Side-chain changes in a minibinder against ribosomal RNA small subunit methyltransferase D

The surface covered by the binder was a largely hydrophobic stretch of beta strands, flanked by helices and by loops carrying charged residues. It belonged to ribosomal RNA small subunit methyltransferase D from Caldisalinibacter kiritimatiensis. All structures and binding outcomes here were computed, and none was measured in an assay.

Target sequence: MGIEFLSRGAKQCYFVDSSQVSINTIKENLIKTKLNEQATVIKNNVLNVINKLQLNNVEFDYIFMDPPYKKRLEVDTLEKIYESNILRENGTIIVEHDTKTELDEKILGLELVDYRKYGRTSISFYRIGDV

Starting binder sequence: QKPTKEELESFLASLKDIAGMIATLEAVKDPKIEKEVKEVKEEHDEVSDKVEELSPEEVKKAIEYLPTKLRRDFQELPNDINILFIFH

Backbone model:
Amino acid sequence: MGIEFLSRGAKQCYFVDSSQVSINTIKENLIKTKLNEQATVIKNNVLNVINKLQLNNVEFDYIFMDPPYKKRLEVDTLEKIYESNILRENGTIIVEHDTKTELDEKILGLELVDYRKYGRTSISFYRIGDV
Amino acid sequence: QKPTKEELESFLASLKDIAGMIATLEAVKDPKIEKEVKEVKEEHDEVSDKVEELSPEEVKKAIEYLPTKLRRDFQELPNDINILFIFH
Repeated sequence: MGIEFLSRGAKQCYFVDSSQVSINTIKENLIKTKLNEQATVIKNNVLNVINKLQLNNVEFDYIFMDPPYKKRLEVDTLEKIYESNILRENGTIIVEHDTKTELDEKILGLELVDYRKYGRTSISFYRIGDV
Repeated sequence: QKPTKEELESFLASLKDIAGMIATLEAVKDPKIEKEVKEVKEEHDEVSDKVEELSPEEVKKAIEYLPTKLRRDFQELPNDINILFIFH
């Protein structure tokens, strides 16, 4: 993923991964792109991180999720994001997932606004819908 | 001249990354970049729809070219954007 490419416009970028190998790679790429001062890199379980972000009143314009191995984790993470109010009202969640995983058009207050298929991997876009 | 299975999987992964870049720029809705982002999206959509029909050389060129057009657009983004990346 073009992390360094995307983070150039951000006030702050947060990177969450439970794998130390992935964390090391992320940190190396941030140094190479000279973006390490704009980034917060967190090695932890995603749901725990979302709890901490909520407690600290951190909100995001964009939330990118790469594929987990299970649909349940994708849906749990999306529900947690919504319930924790870490997505700004006009923000977008970009979900990379297995094409065989059928994500619902509505997940709590999140609504599917776009869908793109790339072979075995798809990208779904969610925003907070009007009620 | 059709891509091998491995080439196709690589092409689809690259096109997916470019789609993420385009989606980010579209969500900003900045009039300074809007026209170029729309043009890149149209080119990206065409390549993505025809990834099995185009020669591997044509697809490789698009994958190399499209991100270069987007880099200048990312440099023009407002500094107040906050982003979370979740990796599993």

The 88-residue binder had three helices and a C-terminal strand. That strand lay between two target strands, hydrogen bonding to the backbone of Q12, Y14 and V16 on one side and Y62, F64 and D66 on the other. The binder's helices rested against target residues including F5, L6 and Y118. Each candidate was made from and compared with the reference, the best design up to that point.

1. R71->A, D80->S and I86->L together left predicted affinity about the same. The alanine gave up the third helix's contact at that position with target F5, while loop position 80 stayed peripheral. In the strand, leucine kept isoleucine's backbone bonds and its packing against target V46 and M65, and also reached V16 and I63. The starting design remained the reference.

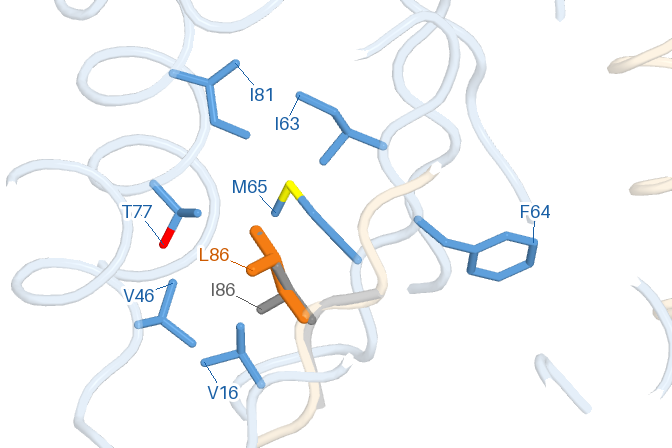
I86->L, with the old side chain gray, the new one orange, and target residues including V16, V46 and M65 blue. Dashes in these pictures mark polar contacts in a single prediction; the discussion ignores those that don't recur across predictions.

2. With just D80->S and I86->L, predicted affinity again hardly moved. Leucine made the same broader contacts, while binder V28 and I81 lost their contacts with target Y62. Since binder R71 was intact, its removal had probably not been masking a gain.

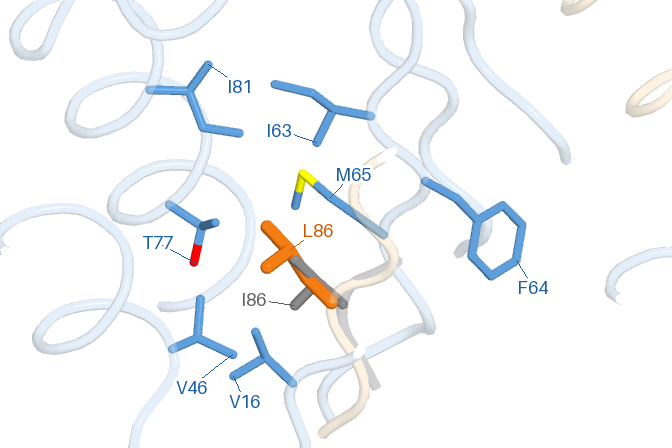
I86->L among target V16, V46, I63 and M65.

3. R71->K with I81->K was expected neither to help nor to hurt. Lysine 71 still lay against target F5, and lysine 81 against D61 and Y62. Lysine's long aliphatic stem could plausibly stand in for either original side chain.

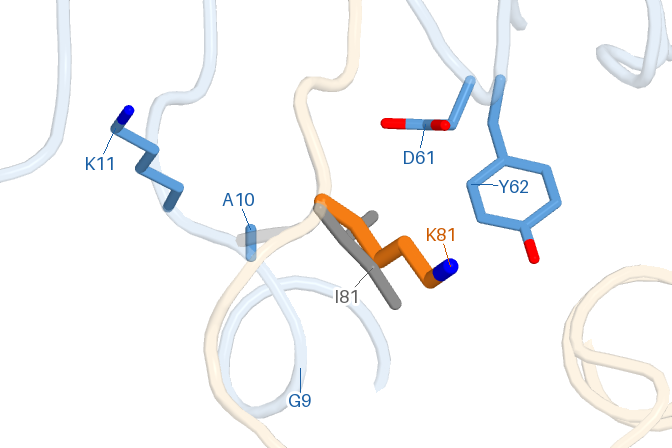
I81->K beside target K11, D61 and Y62.

4. N82->P made little difference to predicted affinity. Proline has no amide hydrogen, and here at the start of the strand the hydrogen bonds to target E59 and Y62 disappeared. It retained backbone pairing with D61 and packing against F60, and added contact with target R88, which may have compensated.

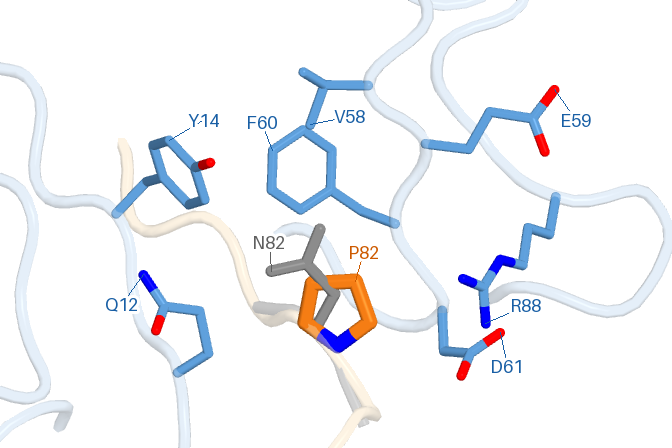
N82->P near target E59, F60, D61 and R88.

5. L77->Y, L84->Q and F85->Q gave a far lower predicted affinity, and the binder could no longer be placed reliably. In the reference, L77 had touched target G9, L84 had nestled among Y14, L53, F60 and I63, and F85 among L6, C13, F15 and F64. Burying polar amides in such greasy surroundings was a likely cost, though the three changes were not separated.

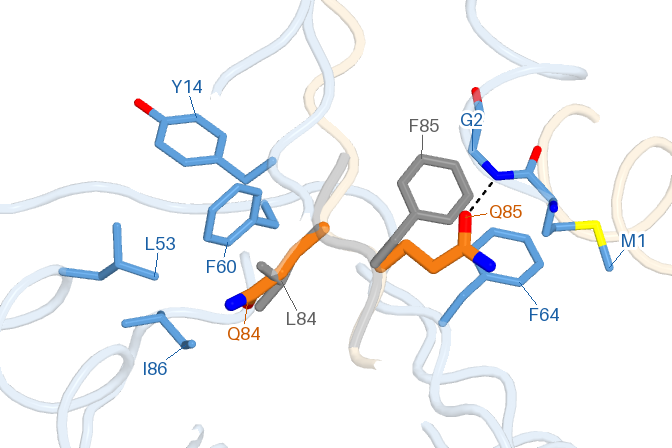
L84->Q and F85->Q with target Y14, L53, F60 and F64.

6. After I81->N, I83->V and F85->I, predicted affinity was essentially unchanged. Position 81 lost contact with target Y62, position 83 traded F64 for C13, and position 85 lost L6 but held C13, F15 and F64. All three kept their backbone pairing, suggesting that the strand could accept smaller hydrophobic residues at 83 and 85.

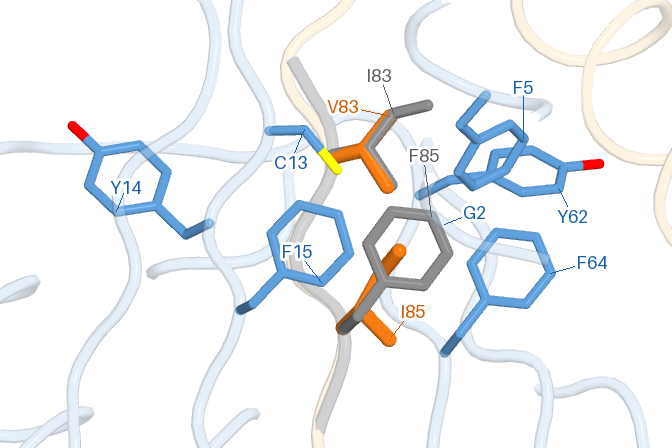
F85->I and I83->V against target C13, F15, Y62 and F64.

7. D80->S alone had no appreciable effect on predicted affinity. Both aspartate and serine only grazed target K11 and D61, so the charge on this loop residue seemed to matter little.

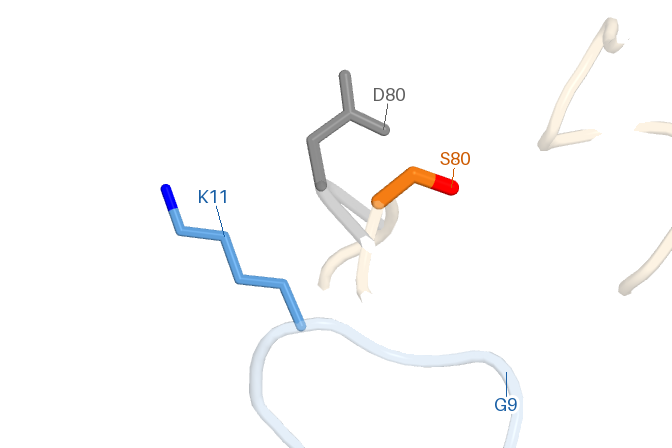
D80->S near target G9 and K11.

8. Combining M21->Y with I86->L left predicted affinity level with the reference. In the first helix, methionine had touched target F5 and L6, whereas tyrosine touched only F5. Binder T24 and F74 also came away from L6. Leucine again added target V16 and I63, without a net benefit.

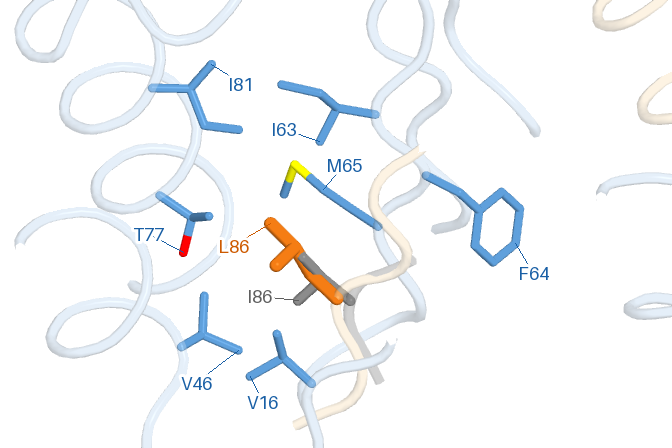
I86->L surrounded by target V16, V46, I63 and M65.

9. The truncation L84->A was predicted to be about neutral. Alanine lost target Y14 and L53 but kept F60, I63 and the backbone bonds, and binder I86 picked up contact with target I63. Bulk at 84 therefore looked dispensable in this design, and lost leucine packing alone was unlikely to explain candidate 5.

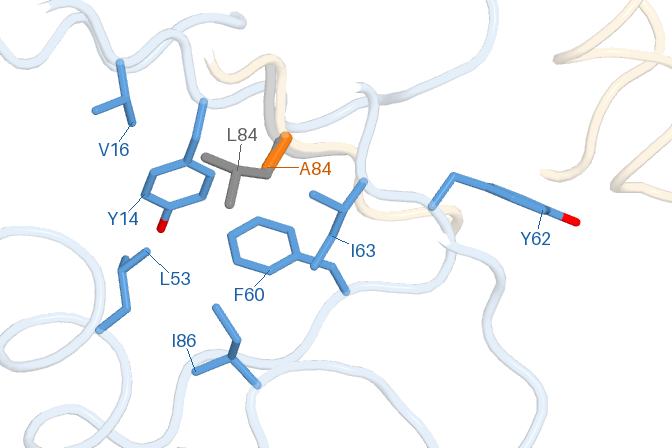
L84->A facing target Y14, L53, F60 and I63.

10. L15->M, F74->W and I86->L produced no real shift in predicted affinity. Methionine stayed on target Y118. Tryptophan kept F5 and L6, reached G9 and hydrogen bonded to the F5 backbone, while leucine 86 packed as before. Binder V28 and F85 lost contacts, perhaps offsetting these additions. The starting design was still the reference.

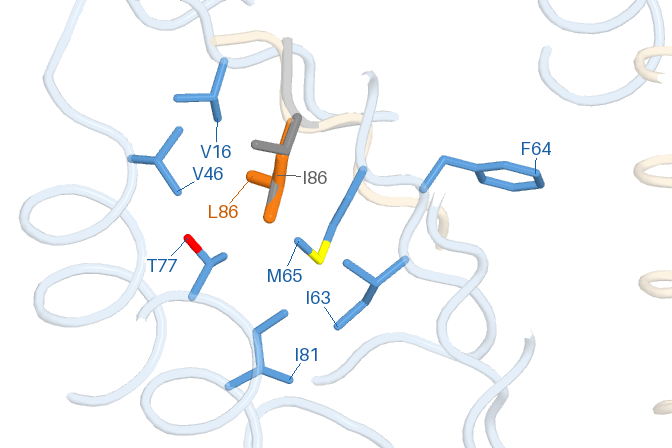
I86->L with target V16, V46, I63 and M65.

11. D17->A and A19->L, both in the first helix, were expected to help, and this candidate became the reference. Position 17 lost its faint contact with target M1, and position 19 left Y118 to brush E96. The binder shifted: its K16 exchanged a salt bridge with target E96 for one with D66, and its A27 gained packing against I94 and F125. The benefit probably came from this reseating, though neither change could be credited alone.

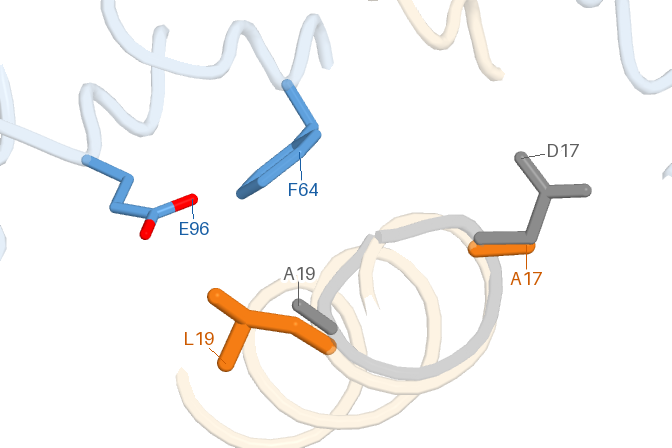
A19->L and D17->A with target F64 and E96, the old binder superposed on the new pose.

12. With K16->Y and K41->Y, predicted affinity was much lower, and no dependable pose emerged. K16 had paired with target D66, whereas K41 in the second helix had only skimmed Y118. Loss of the salt bridge was the more obvious suspect, but either bulky ring might have disturbed the fit.

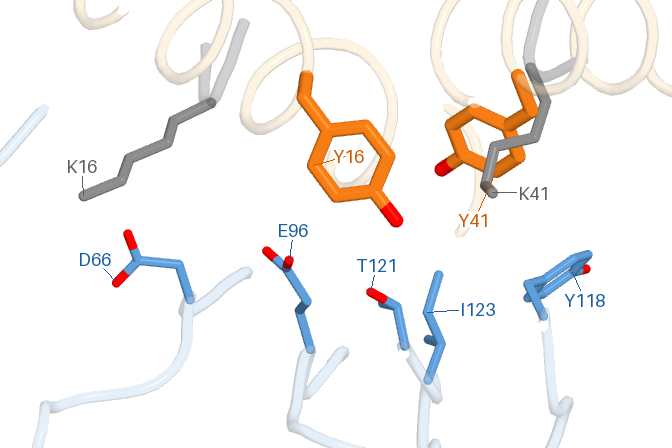
K16->Y and K41->Y, overlaid on the earlier pose, with target D66, E96 and Y118.

13. I86->L on its own gave a far higher predicted affinity and was carried forward. Leucine kept target V46 and M65 and added V16, I63 and, this time, I50. Binder F87 and H88 gained packing, and binder K16 switched its salt bridge from target D66 to D17. The same change had appeared in four neutral candidates, so its value apparently depended on context, perhaps because the new pose let its differently branched side chain reach deeper.

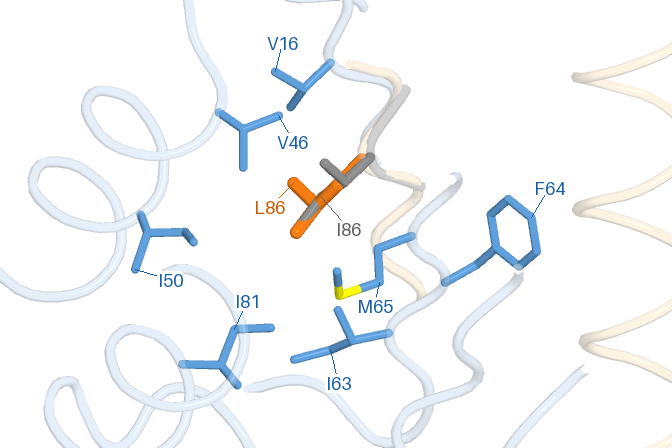
I86->L among target V16, V46, I50, I63 and M65.

14. I83->V plus H88->E was expected to hurt badly. Valine lost target C13 but kept its backbone pairing. The terminal histidine had hydrogen bonded to target D66 and T77 and packed against V46, M65, P67 and P68; glutamate kept only V46 and P68. A carboxylate near D66 was the likelier problem, since valine 83 had been tolerated in candidate 6, albeit in another background. Binder S10 and A13 also lost their hold on the target helix bearing S22 and T25.

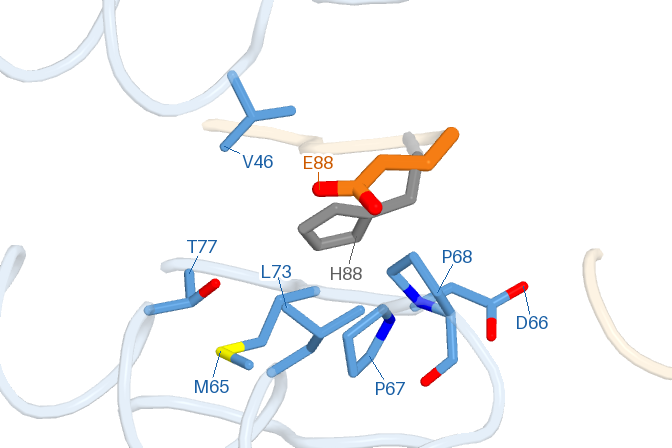
H88->E near target V46, D66, P68 and T77.

15. G20->V and I63->V lowered predicted affinity sharply. Glycine in the first helix had lain just within reach of target F64. Valine there met L6 instead, and the pose shifted, taking binder S10 and A13 off the target helix. Position 63 lost only a glancing contact with target N29, so a lack of room at 20 seemed the better explanation.

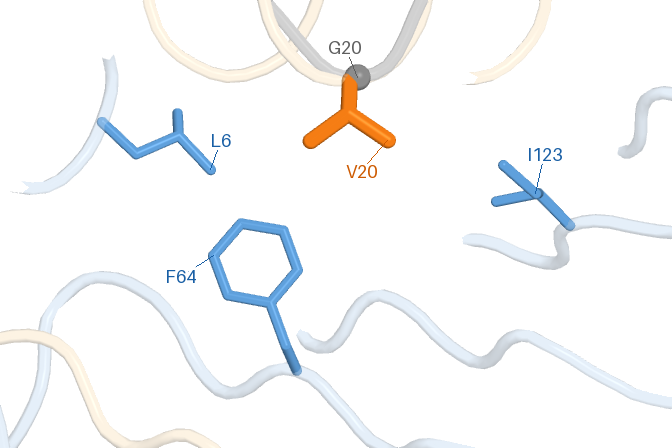
G20->V with target L6, F64 and I123, the old binder superposed on the new pose.

16. For V28->I with L84->I, predicted affinity was lower. Position 28 stayed against target Y62, while position 84 traded L53 for V16. Binder S10 and A13 again lost their contacts, and K16 and L19 gained others around target E96 and Y118. These conservative changes seemed to disturb the first helix, although the local contacts did not show how.

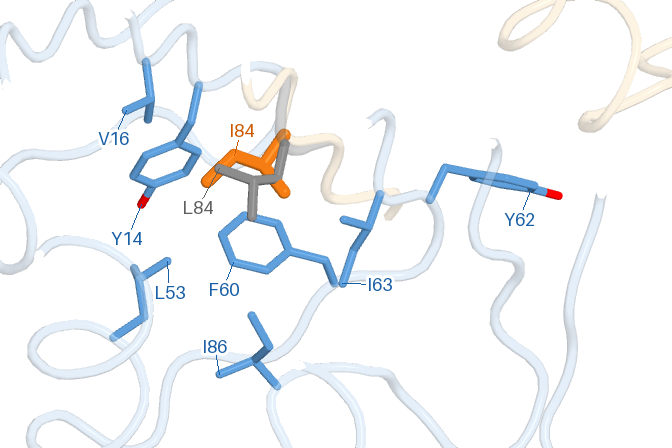
L84->I among target Y14, V16, L53 and F60.

17. T24->V, P67->L and D73->F raised predicted affinity, and all three entered the reference. Valine stayed on target Y62, offering a methyl group in place of threonine's hydroxyl. Leucine kept target T33 and added N29, while position 73 had no lasting contact before or after. A less polar contact with Y62, or a steadier third helix without proline, could have contributed, but no change was tested alone.

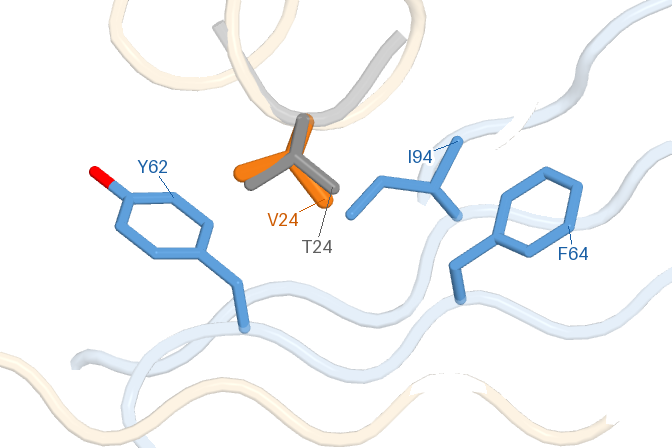
T24->V beside target Y62, F64 and I94.

18. S10->T, V24->I and F87->V were expected to hurt greatly and were not kept. Threonine lost serine's hydrogen bond to target T25, and isoleucine added F64 to its contact with Y62. Valine 87 preserved backbone pairing and contact with F64, but lacked the ring's packing against target V16, D17, I26 and D66. That vacated space was a plausible cause, alongside the loss of binder K16's bonds to target D17 and S22.

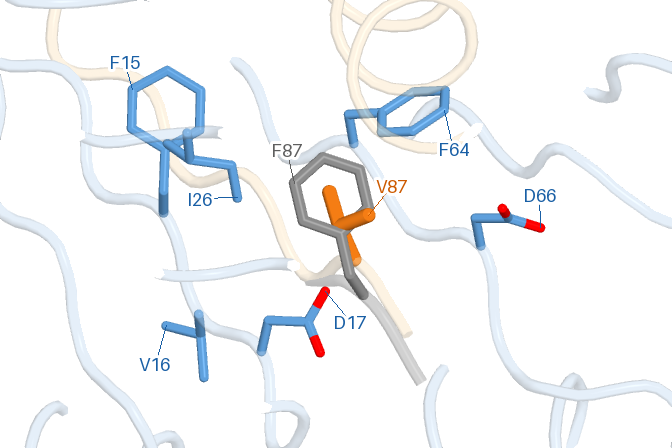
F87->V with target V16, D17, I26, F64 and D66.

The best design was candidate 17, with a predicted affinity far higher than at the start and a confidently modelled interface. It carried D17->A, A19->L, T24->V, P67->L, D73->F and I86->L.

Final binder sequence: QKPTKEELESFLASLKAILGMIAVLEAVKDPKIEKEVKEVKEEHDEVSDKVEELSPEEVKKAIEYLLTKLRRFFQELPNDINILFLFH

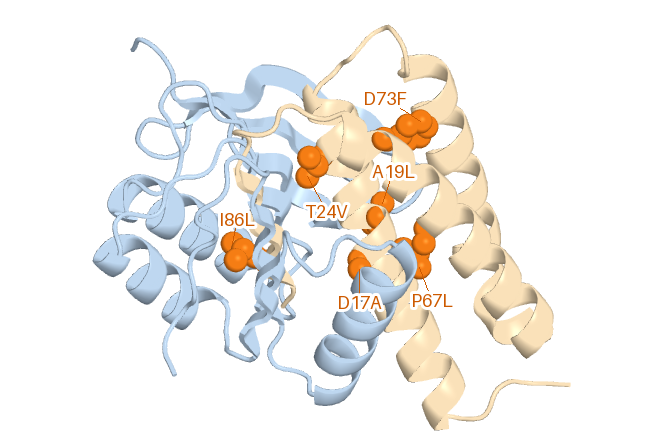
The final complex, with the target pale blue, the binder pale orange and the changed side chains as orange spheres.

The predictions favored a binder strand, residues 82 to 87, paired with the target along both edges and hydrophobic from 83 onward. The clearest preference was for leucine at 86, reaching target V16, V46, I50, I63 and M65, though it emerged only with A17 and L19 in the binder. Combined changes also argued for keeping an aromatic ring at 87 and histidine at 88. In the starting pose, positions 80 to 82 were permissive and 83 to 85 accepted smaller nonpolar residues.

Along the binder's first helix, the favored arrangement had small residues at 10 and 13 against the target helix, lysine at 16 pairing with target D17, glycine at 20, and compact nonpolar residues at 24, 27 and 28 around target Y62. Leucine 67 lay against target N29 and T33. The things to avoid, each inferred from candidates with several changes, were polar side chains at 84 and 85, a small one at 87, an acid at 88, added bulk at 20, and loss of the positive charge at 16.